The target is a cupin domain-containing protein from an Armatimonadota bacterium: MAKISIDSLVEFGDTFVRKNLADIPELQMNLVTLPAGQSLPAHNANSNVRLLVLQGELTVDVAGDMITLGVHEMADTTTGTPMQIMNKSAVDTAFLVIKTPNPES

The starting binder is a nanobody of 118 residues: QVQLQESGGGLVQAGGSLRLSCAASGYSLLFFDMGWYRQAPGKEREFVAAITIGGGTDYADSVKGRFTISRDNAKNTVYLQMNSLKPEDTAVYYCAAKGWDFDKYNYWGQGTQVTVSS

Predicted structure:
Amino acid sequence: MAKISIDSLVEFGDTFVRKNLADIPELQMNLVTLPAGQSLPAHNANSNVRLLVLQGELTVDVAGDMITLGVHEMADTTTGTPMQIMNKSAVDTAFLVIKTPNPES
Amino acid sequence: QVQLQESGGGLVQAGGSLRLSCAASGYSLLFFDMGWYRQAPGKEREFVAAITIGGGTDYADSVKGRFTISRDNAKNTVYLQMNSLKPEDTAVYYCAAKGWDFDKYNYWGQGTQVTVSS
Repeated sequence: MAKISIDSLVEFGDTFVRKNLADIPELQMNLVTLPAGQSLPAHNANSNVRLLVLQGELTVDVAGDMITLGVHEMADTTTGTPMQIMNKSAVDTAFLVIKTPNPES
Repeated sequence: QVQLQESGGGLVQAGGSLRLSCAASGYSLLFFDMGWYRQAPGKEREFVAAITIGGGTDYADSVKGRFTISRDNAKNTVYLQMNSLKPEDTAVYYCAAKGWDFDKYNYWGQGTQVTVSS
């Protein structure tokens, strides 16, 4: 078992950064950073997804419903649901993407 | 959803060259790792080349030194320069994109035929 310091892994570049934190059959967890004002391409969820904001603010379109997540707020959606993750704020944002089960297992 | 369209295929003599293009629409390729795959009749689709968002490249052993993948983000296009072509390179070539939240290629073009005659 190893300690993971998420704060030490947060890294902002010119575009998003994705770092794997856990990759077991039951669960995939990724740290994602998204610079202020940037939006990621939309897609359909490939597993049951939970989004947890660690720093900053996200705007998420879940099947046409727009929600805003601040620090320590979470949203979830199920496999197949259309979603788009956006940082419409003026601050760089870091969040977890948690998937159960692991879609890559 | 990103949409991919390949072009540049055709008939070429062994030893010749072709440049394939993959134009993307819908989203900027800045958010995608890109690749080229190929499929010959009766065979499984096989990896040819990949280019990451950061510009790192990887190639199948069978094409190293002969093929070069590149991207032009301003034109939203990925290229495959194919030199020293061999009859064994004959296949349908597919452009592929890996969405930001995926670990496998999940967007595919319709393919362009490359035929290398001896």

The site is part loop and part strand. The target's loops supply Thr15, Phe16, the stretch from Gln38 to Ala42, Asn46 and Glu104. Its strands add the nonpolar Val32, Ile85 and Val97, along with polar residues that include Arg18, Gln28, His43 and Lys99. The nanobody meets this surface with Tyr27, Phe31 and Phe32 in CDR1, Ile53 in CDR2, and Trp100 through Asp103 in CDR3. Numbering runs sequentially along each chain, with no antibody scheme.

All the structures and outcomes here are predictions from a structural model, plausible but untested. Every mutation is in the binder, and each mutant is made from and compared with the baseline, the best design so far.

We begin with Tyr27→Trp and Asp103→Asn. The tyrosine rests on the target's Pro41 and hydrogen-bonds to the backbone of Ala42. The aspartate forms a salt bridge with the target's Arg18, hydrogen-bonds to Gln28 and lies against Glu104. With these two mutations, predicted binding weakens. The mutant has no reliable placement on the target, so there are no new contacts to read. Either the bulkier ring or the lost charge could be responsible.

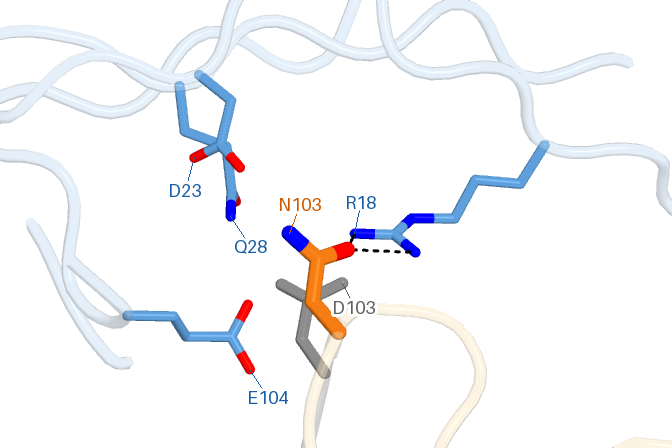
Asp103→Asn is shown with the old side chain in gray, the new one in orange, and the target's Arg18, Asp23, Gln28 and Glu104 in blue. Here and below, any dashes link polar atoms that lie close in one sampled model; the text goes by what most predictions agree on, which may be fewer bonds.

Phe32→Gly removes a CDR1 ring whose only partner on the target is Pro41. Engagement of the target is predicted to wane, and the binding geometry becomes uncertain. Glycine gives up the contact with the proline and also frees the backbone, so the loop may lose some of its shape as well.

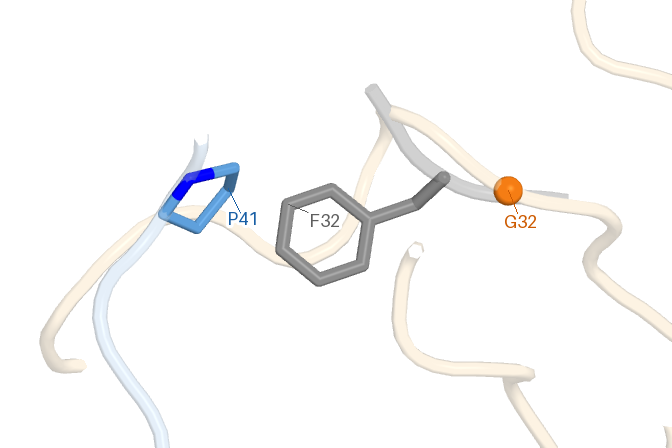
Phe32→Gly is shown beside the target's Pro41.

Asp101→Arg reverses a charge in CDR3. The aspartate forms salt bridges with the target's Arg18 and Lys99, lies against and hydrogen-bonds to His43, and has a backbone hydrogen bond with Lys99. The modelled complex is far less tight than the baseline, and no convincing arrangement emerges. The likely reason is that a long cation now faces two positive side chains where a short anion used to join them.

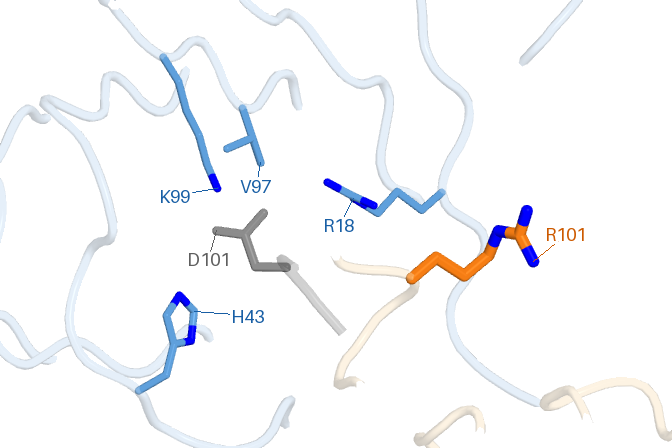
Asp101→Arg is laid onto the earlier design's pose, with the target's Arg18, His43, Val97 and Lys99.

Tyr27→Leu with Asp103→Ser replaces the ring on the target's Pro41 and the carboxylate that meets its Arg18 and Gln28. For this mutant, predicted affinity falls far below the baseline, and its position on the target is unresolved. Leucine has no hydroxyl and serine cannot form a salt bridge, but the pair does not tell us how the cost divides.

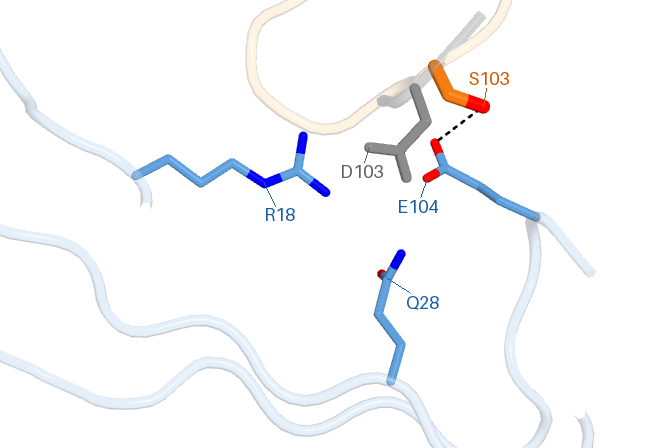
Asp103→Ser from the double mutant is shown with the target's Arg18, Gln28 and Glu104.

Asp103→Ser alone keeps the binder's Tyr27 and changes only the aspartate lying among the target's Arg18, Gln28 and Glu104. The computed verdict is strongly detrimental, again without a trustworthy pose. One might expect some relief from removing an acid next to that glutamate, but the bonds to the arginine and glutamine appear to be worth much more. This mutation is enough for a large loss by itself, which leaves the effect of leucine at binder position 27 open.

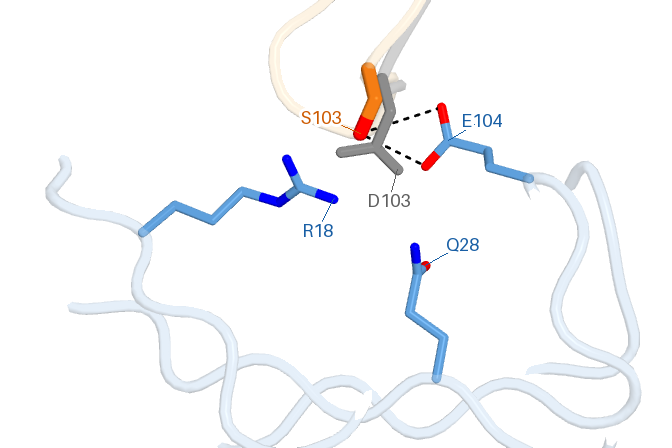
Asp103→Ser alone is shown with the target's Arg18, Gln28 and Glu104.

Phe31→Tyr and Ile53→Ser alter two residues that share the target's Phe16, with the phenylalanine also covering its Leu40 and Pro41. In this mutant, the predicted bond with the target is stronger, and it becomes the baseline. Tyr31 keeps the old ring's contacts and reaches the target's Gln38, while Ser53 only grazes Thr15 and Phe16. The binder's Tyr27 gains contact with the target's Leu40 and a hydrogen bond to its Ser39 backbone. The target's Arg18 gains a backbone hydrogen bond with binder Trp100 and loses its salt bridge with Asp101. Fuller coverage of the target loop may explain the gain, though neither mutation can be credited alone.

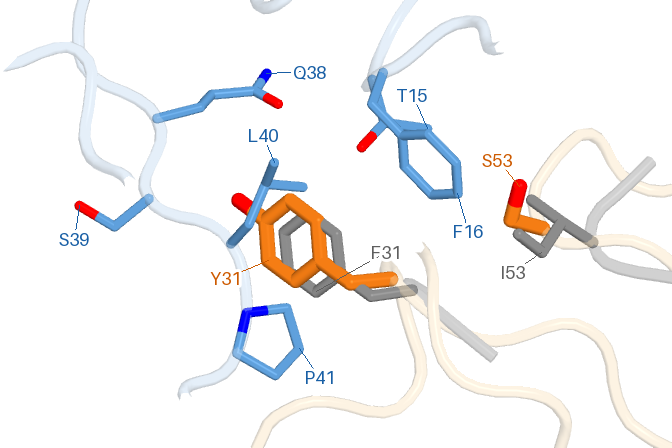
Phe31→Tyr and Ile53→Ser are shown with the target's Thr15, Phe16 and Gln38 through Pro41.

Tyr31→Met puts a flexible chain in place of the ring spanning the target's Phe16, Gln38, Leu40 and Pro41. With methionine here, modelled binding weakens. It touches much the same patch, trading the target's Gln38 for Ser39, but the binder's Tyr27 lets go of Ser39 and Leu40. A new backbone hydrogen bond between binder Lys104 and target Glu104 does not make up the difference. A flat, rigid ring probably fits this surface better and helps position the rest of CDR1.

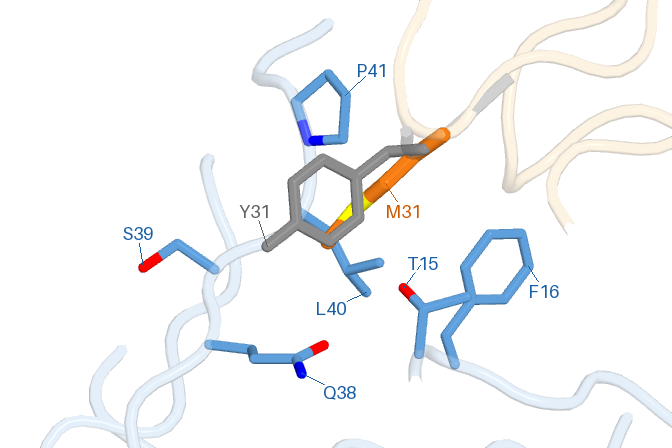
Tyr31→Met is shown against the target's Thr15, Phe16 and Gln38 through Pro41.

Tyr27→Arg comes with Asp101→Met. In this baseline the tyrosine lies along the target's Ser39, Leu40 and Pro41, and the aspartate holds its His43 and Lys99. Predicted engagement wanes sharply, leaving no well-defined complex. Methionine cannot pair with a lysine's charge, which fits the earlier loss at binder position 101, although the new arginine may contribute too.

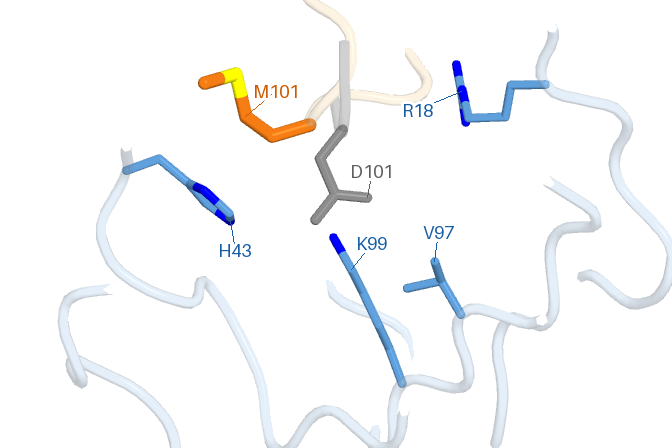
Asp101→Met is shown with the target's Arg18, His43, Val97 and Lys99.

Tyr27→Val and Leu30→Ser shorten two CDR1 side chains, the first lying along the target's Ser39 to Pro41 and the second just brushing its Thr15. The complex is predicted to be less tight than the baseline. Neither new residue keeps a steady hold on the target. The binder's Tyr31 takes over the hydrogen bond to the target's Ser39 backbone and Asp101 regains its salt bridge with Arg18, while binder Trp100 loses target Val97. The missing tyrosine seems the likelier cause because it made more contact, but the two mutations are not separated.

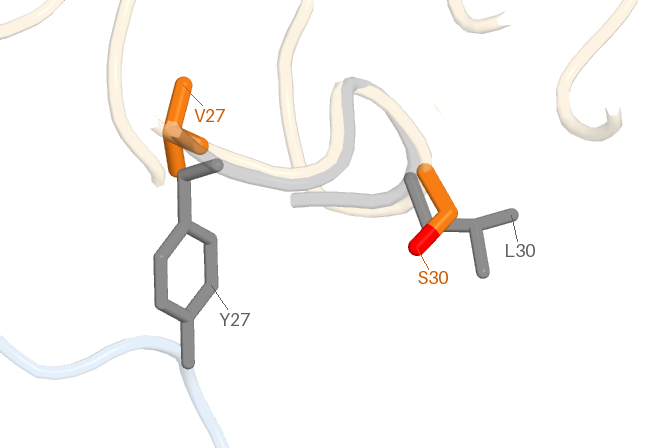
Tyr27→Val and Leu30→Ser are shown with the old binder laid onto the new pose and no target residue close enough to draw.

Tyr31→Leu offers a branched aliphatic side chain to the patch formed by the target's Phe16, Gln38, Leu40 and Pro41. Computed affinity falls relative to the baseline. The leucine reaches only the target's Thr15 and Phe16, and the binder's Tyr27 loses Ser39, Leu40 and Pro41. In CDR3, Asp103 comes near the like-charged target Asp23, and Lys104 gains a backbone hydrogen bond with target Glu104. As with methionine, hydrophobicity alone seems insufficient to keep CDR1 seated along the loop.

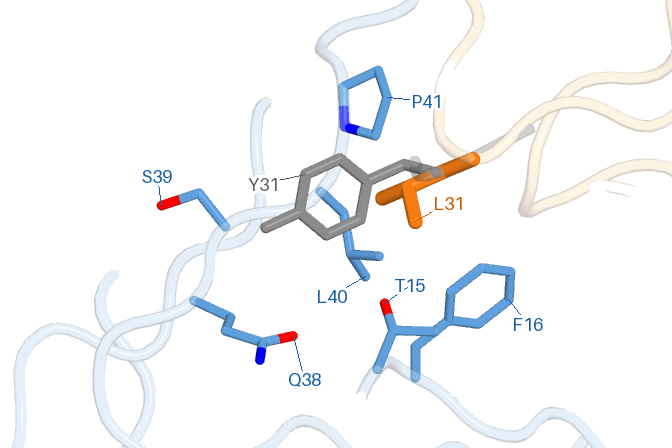
Tyr31→Leu is shown with the target's Thr15, Phe16 and Gln38 through Pro41.

Tyr31→Phe, which restores the original ring on that patch, is paired with Trp100→Ile. The tryptophan sits among the target's Phe16, Val32, Leu40, Pro41, His43, Ile85 and Val97, hydrogen-bonding to the Pro41 backbone and, through its own backbone, to Arg18. The pair is predicted to be severely detrimental, and the nanobody cannot be placed with confidence. Since the starting design docks with phenylalanine at position 31, suspicion falls mainly on the isoleucine, which is too small to fill an indole's space and has no side-chain donor.

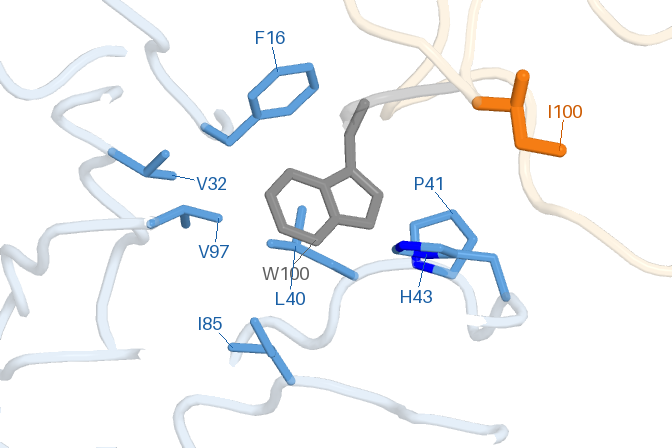
Trp100→Ile is laid onto the earlier design's pose, among the target's Phe16, Val32, Leu40, Pro41, His43, Ile85 and Val97.

Tyr31→Glu places a carboxylate where the ring meets the target's Phe16, Gln38, Leu40 and Pro41. In this mutant, the bond with the target is expected to be far weaker than in the baseline, and no dependable pose is found. A charged group would have to shed water to lie on this largely nonpolar patch, which may be why it fares worse than methionine or leucine.

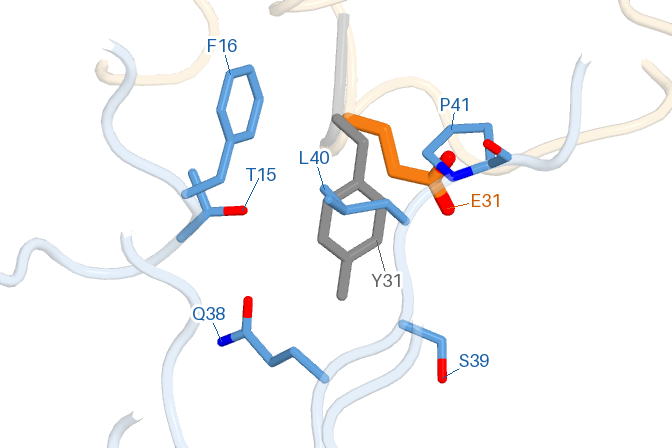
Tyr31→Glu is laid onto the earlier design's pose, with the target's Thr15, Phe16 and Gln38 through Pro41.

Leu30→Ile and Ser53→Thr introduce β-branching at the rim, where the leucine skims the target's Thr15 and the serine skims its Thr15 and Phe16. With these mutations, predicted binding improves, and both are carried forward. The new residues still touch only lightly, Ile30 at target Thr15 and Thr53 at target Phe16. The binder's Tyr27 shifts from the target's Ser39 and Leu40 to the Ala42 backbone. The target's Arg18 regains its salt bridge with binder Asp101 and loses the backbone bond with Trp100. The direct contacts do not explain the gain, which may come from a subtle change in how the loops sit.

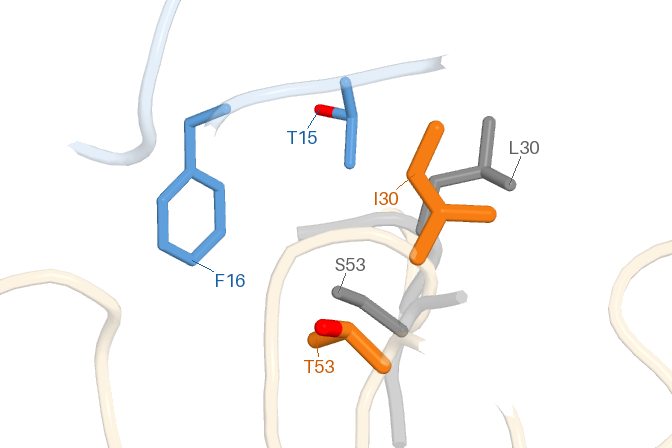
Leu30→Ile and Ser53→Thr are shown with the target's Thr15 and Phe16.

Tyr31→Phe is next combined with Asp101→Tyr. The tyrosine being replaced now covers the target's Thr15, Phe16, Leu40 and Pro41, and the aspartate engages its Arg18, His43 and Lys99. Modelled engagement wanes greatly, and the docking is uncertain. A bulky neutral ring at binder position 101 is the probable culprit, as it forfeits both salt bridges and may crowd the site.

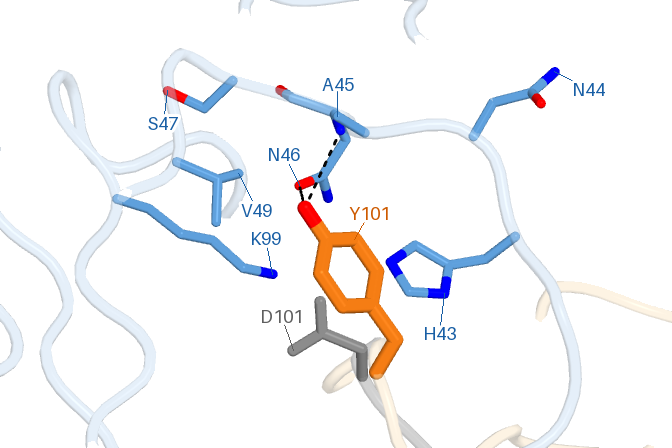
Asp101→Tyr is shown with the target's His43 through Ser47, Val49 and Lys99.

Tyr31→Gln and Phe32→Ile remove adjacent rings that both touch the target's Pro41, with the first also covering its Thr15, Phe16 and Leu40. The predicted complex is much less tight than the baseline. Gln31 makes only a hydrogen bond to the target's Thr15, Ile32 has no lasting contact, and binder Tyr27 loses its bond to target Ala42. The target's Arg18 exchanges its salt bridge with binder Asp101 for backbone hydrogen bonds with CDR3 residues 100 to 102. These polar contacts apparently cannot replace the aromatic packing.

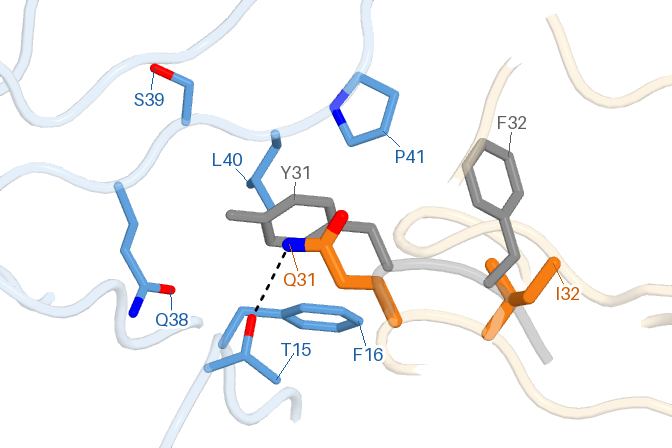
Tyr31→Gln and Phe32→Ile are shown with the target's Thr15, Phe16 and Gln38 through Pro41.

Tyr27→Leu and Tyr31→Val make both CDR1 tyrosines aliphatic. The first contacts the target's Pro41 and Ala42, and the second its Thr15, Phe16, Leu40 and Pro41. Expected affinity falls steeply against the baseline, with no settled binding mode. Smaller side chains probably cannot span the loop, in keeping with the earlier aliphatic mutants at these positions.

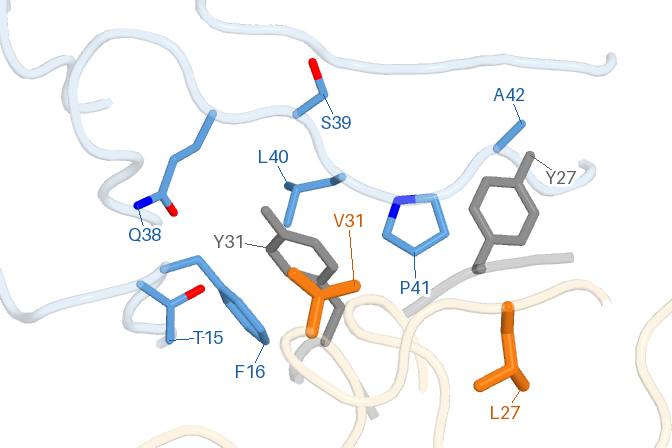
Tyr27→Leu and Tyr31→Val are shown with the target's Thr15, Phe16 and Gln38 through Ala42.

Tyr27→Lys and Phe102→Tyr change the ring at the target's Pro41 and Ala42 and the ring against its His43 and Asn46. The computed effect is heavily detrimental, and the pose is too doubtful to interpret. Lysine may be a poor partner for the proline, or the added hydroxyl may not fit at binder position 102; this mutant cannot distinguish the two.

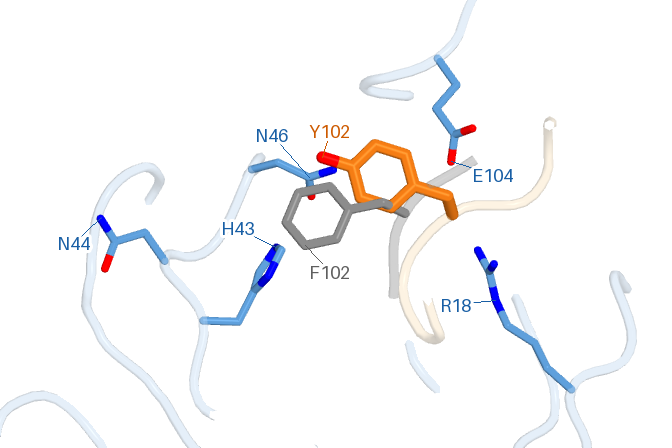
Phe102→Tyr is shown with the target's Arg18, His43, Asn44, Asn46 and Glu104.

Lys104→Tyr changes a CDR3 residue that lies against the target's Glu104. In this mutant, the modelled bond with the target is stronger, and it becomes the baseline. The tyrosine leans on the same glutamate. Across the interface, the binder's Tyr27 gives up its hydrogen bond to the target's Ala42, bonds to the backbones of Ser39 and Leu40, and settles against Leu40. The lysine had no salt bridge to lose, and a ring may offer a broader surface with less flexibility. The shift in CDR1 could also contribute.

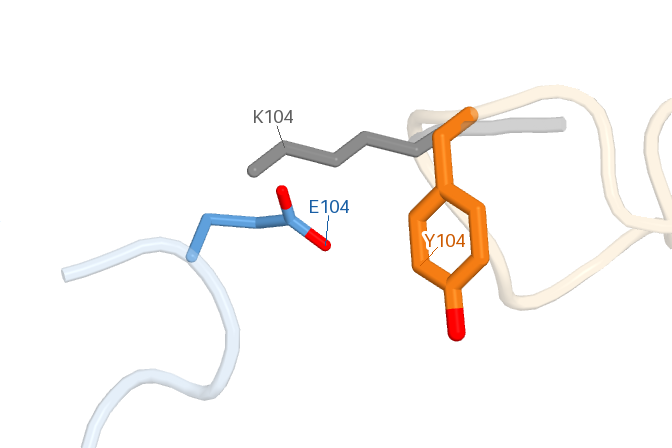
The binder's Lys104→Tyr is shown beside the target's Glu104.

Ile30→Val and Phe32→Arg alter a residue in glancing contact with the target's Thr15 and the ring resting on its Pro41. With this pair, predicted binding weakens greatly, and no credible placement remains. Trimming a peripheral isoleucine is a mild change, so the charge brought next to the proline is the more plausible cause, though it is not tested alone.

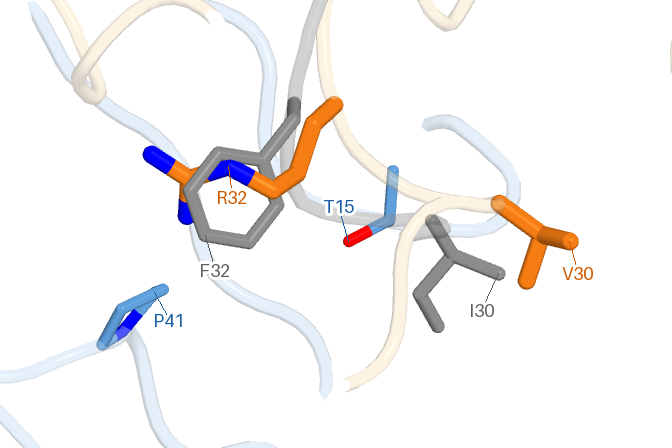
Phe32→Arg and Ile30→Val are laid onto the earlier design's pose, with the target's Thr15 and Pro41.

The best design overall carries Leu30→Ile, Phe31→Tyr, Ile53→Thr and Lys104→Tyr. Its interface is modelled with confidence, and it is predicted to bind far better than the starting nanobody.

Its sequence is: QVQLQESGGGLVQAGGSLRLSCAASGYSLIYFDMGWYRQAPGKEREFVAAITTGGGTDYADSVKGRFTISRDNAKNTVYLQMNSLKPEDTAVYYCAAKGWDFDYYNYWGQGTQVTVSS

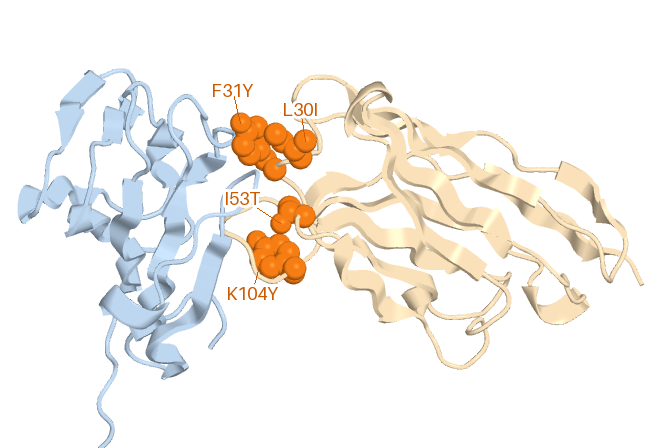
The whole final complex is shown with the target in pale blue, the binder in pale orange, and the side chains that differ from the start as orange spheres.

The predictions favor a CDR3 that combines a large aromatic anchor with two acids. The binder's Trp100 occupies the mostly hydrophobic pocket lined by the target's Phe16, Val32, Leu40, Ile85 and Val97, and hydrogen-bonds to the Pro41 backbone. Binder Asp101 pairs with target Arg18 and Lys99, and binder Asp103 with target Arg18 and Gln28. Beside them, phenylalanine at 102 covers the target's His43 and Asn46, and tyrosine at 104 is preferred to lysine despite the neighbouring target glutamate. The case for Trp100 and Phe102 rests on their contacts and on double mutants.

In CDR1, the predictions favor aromatic rings at 27, 31 and 32, gathered around the target's Pro41, with tyrosine at 27 also bonding to the loop's backbone. Binder positions 30 and 53 lie at the rim and leave room for adjustment, with isoleucine and threonine doing well as a pair. The changes to avoid are neutralizing or reversing either aspartate, shrinking the tryptophan, and replacing the CDR1 rings with small, aliphatic or charged side chains.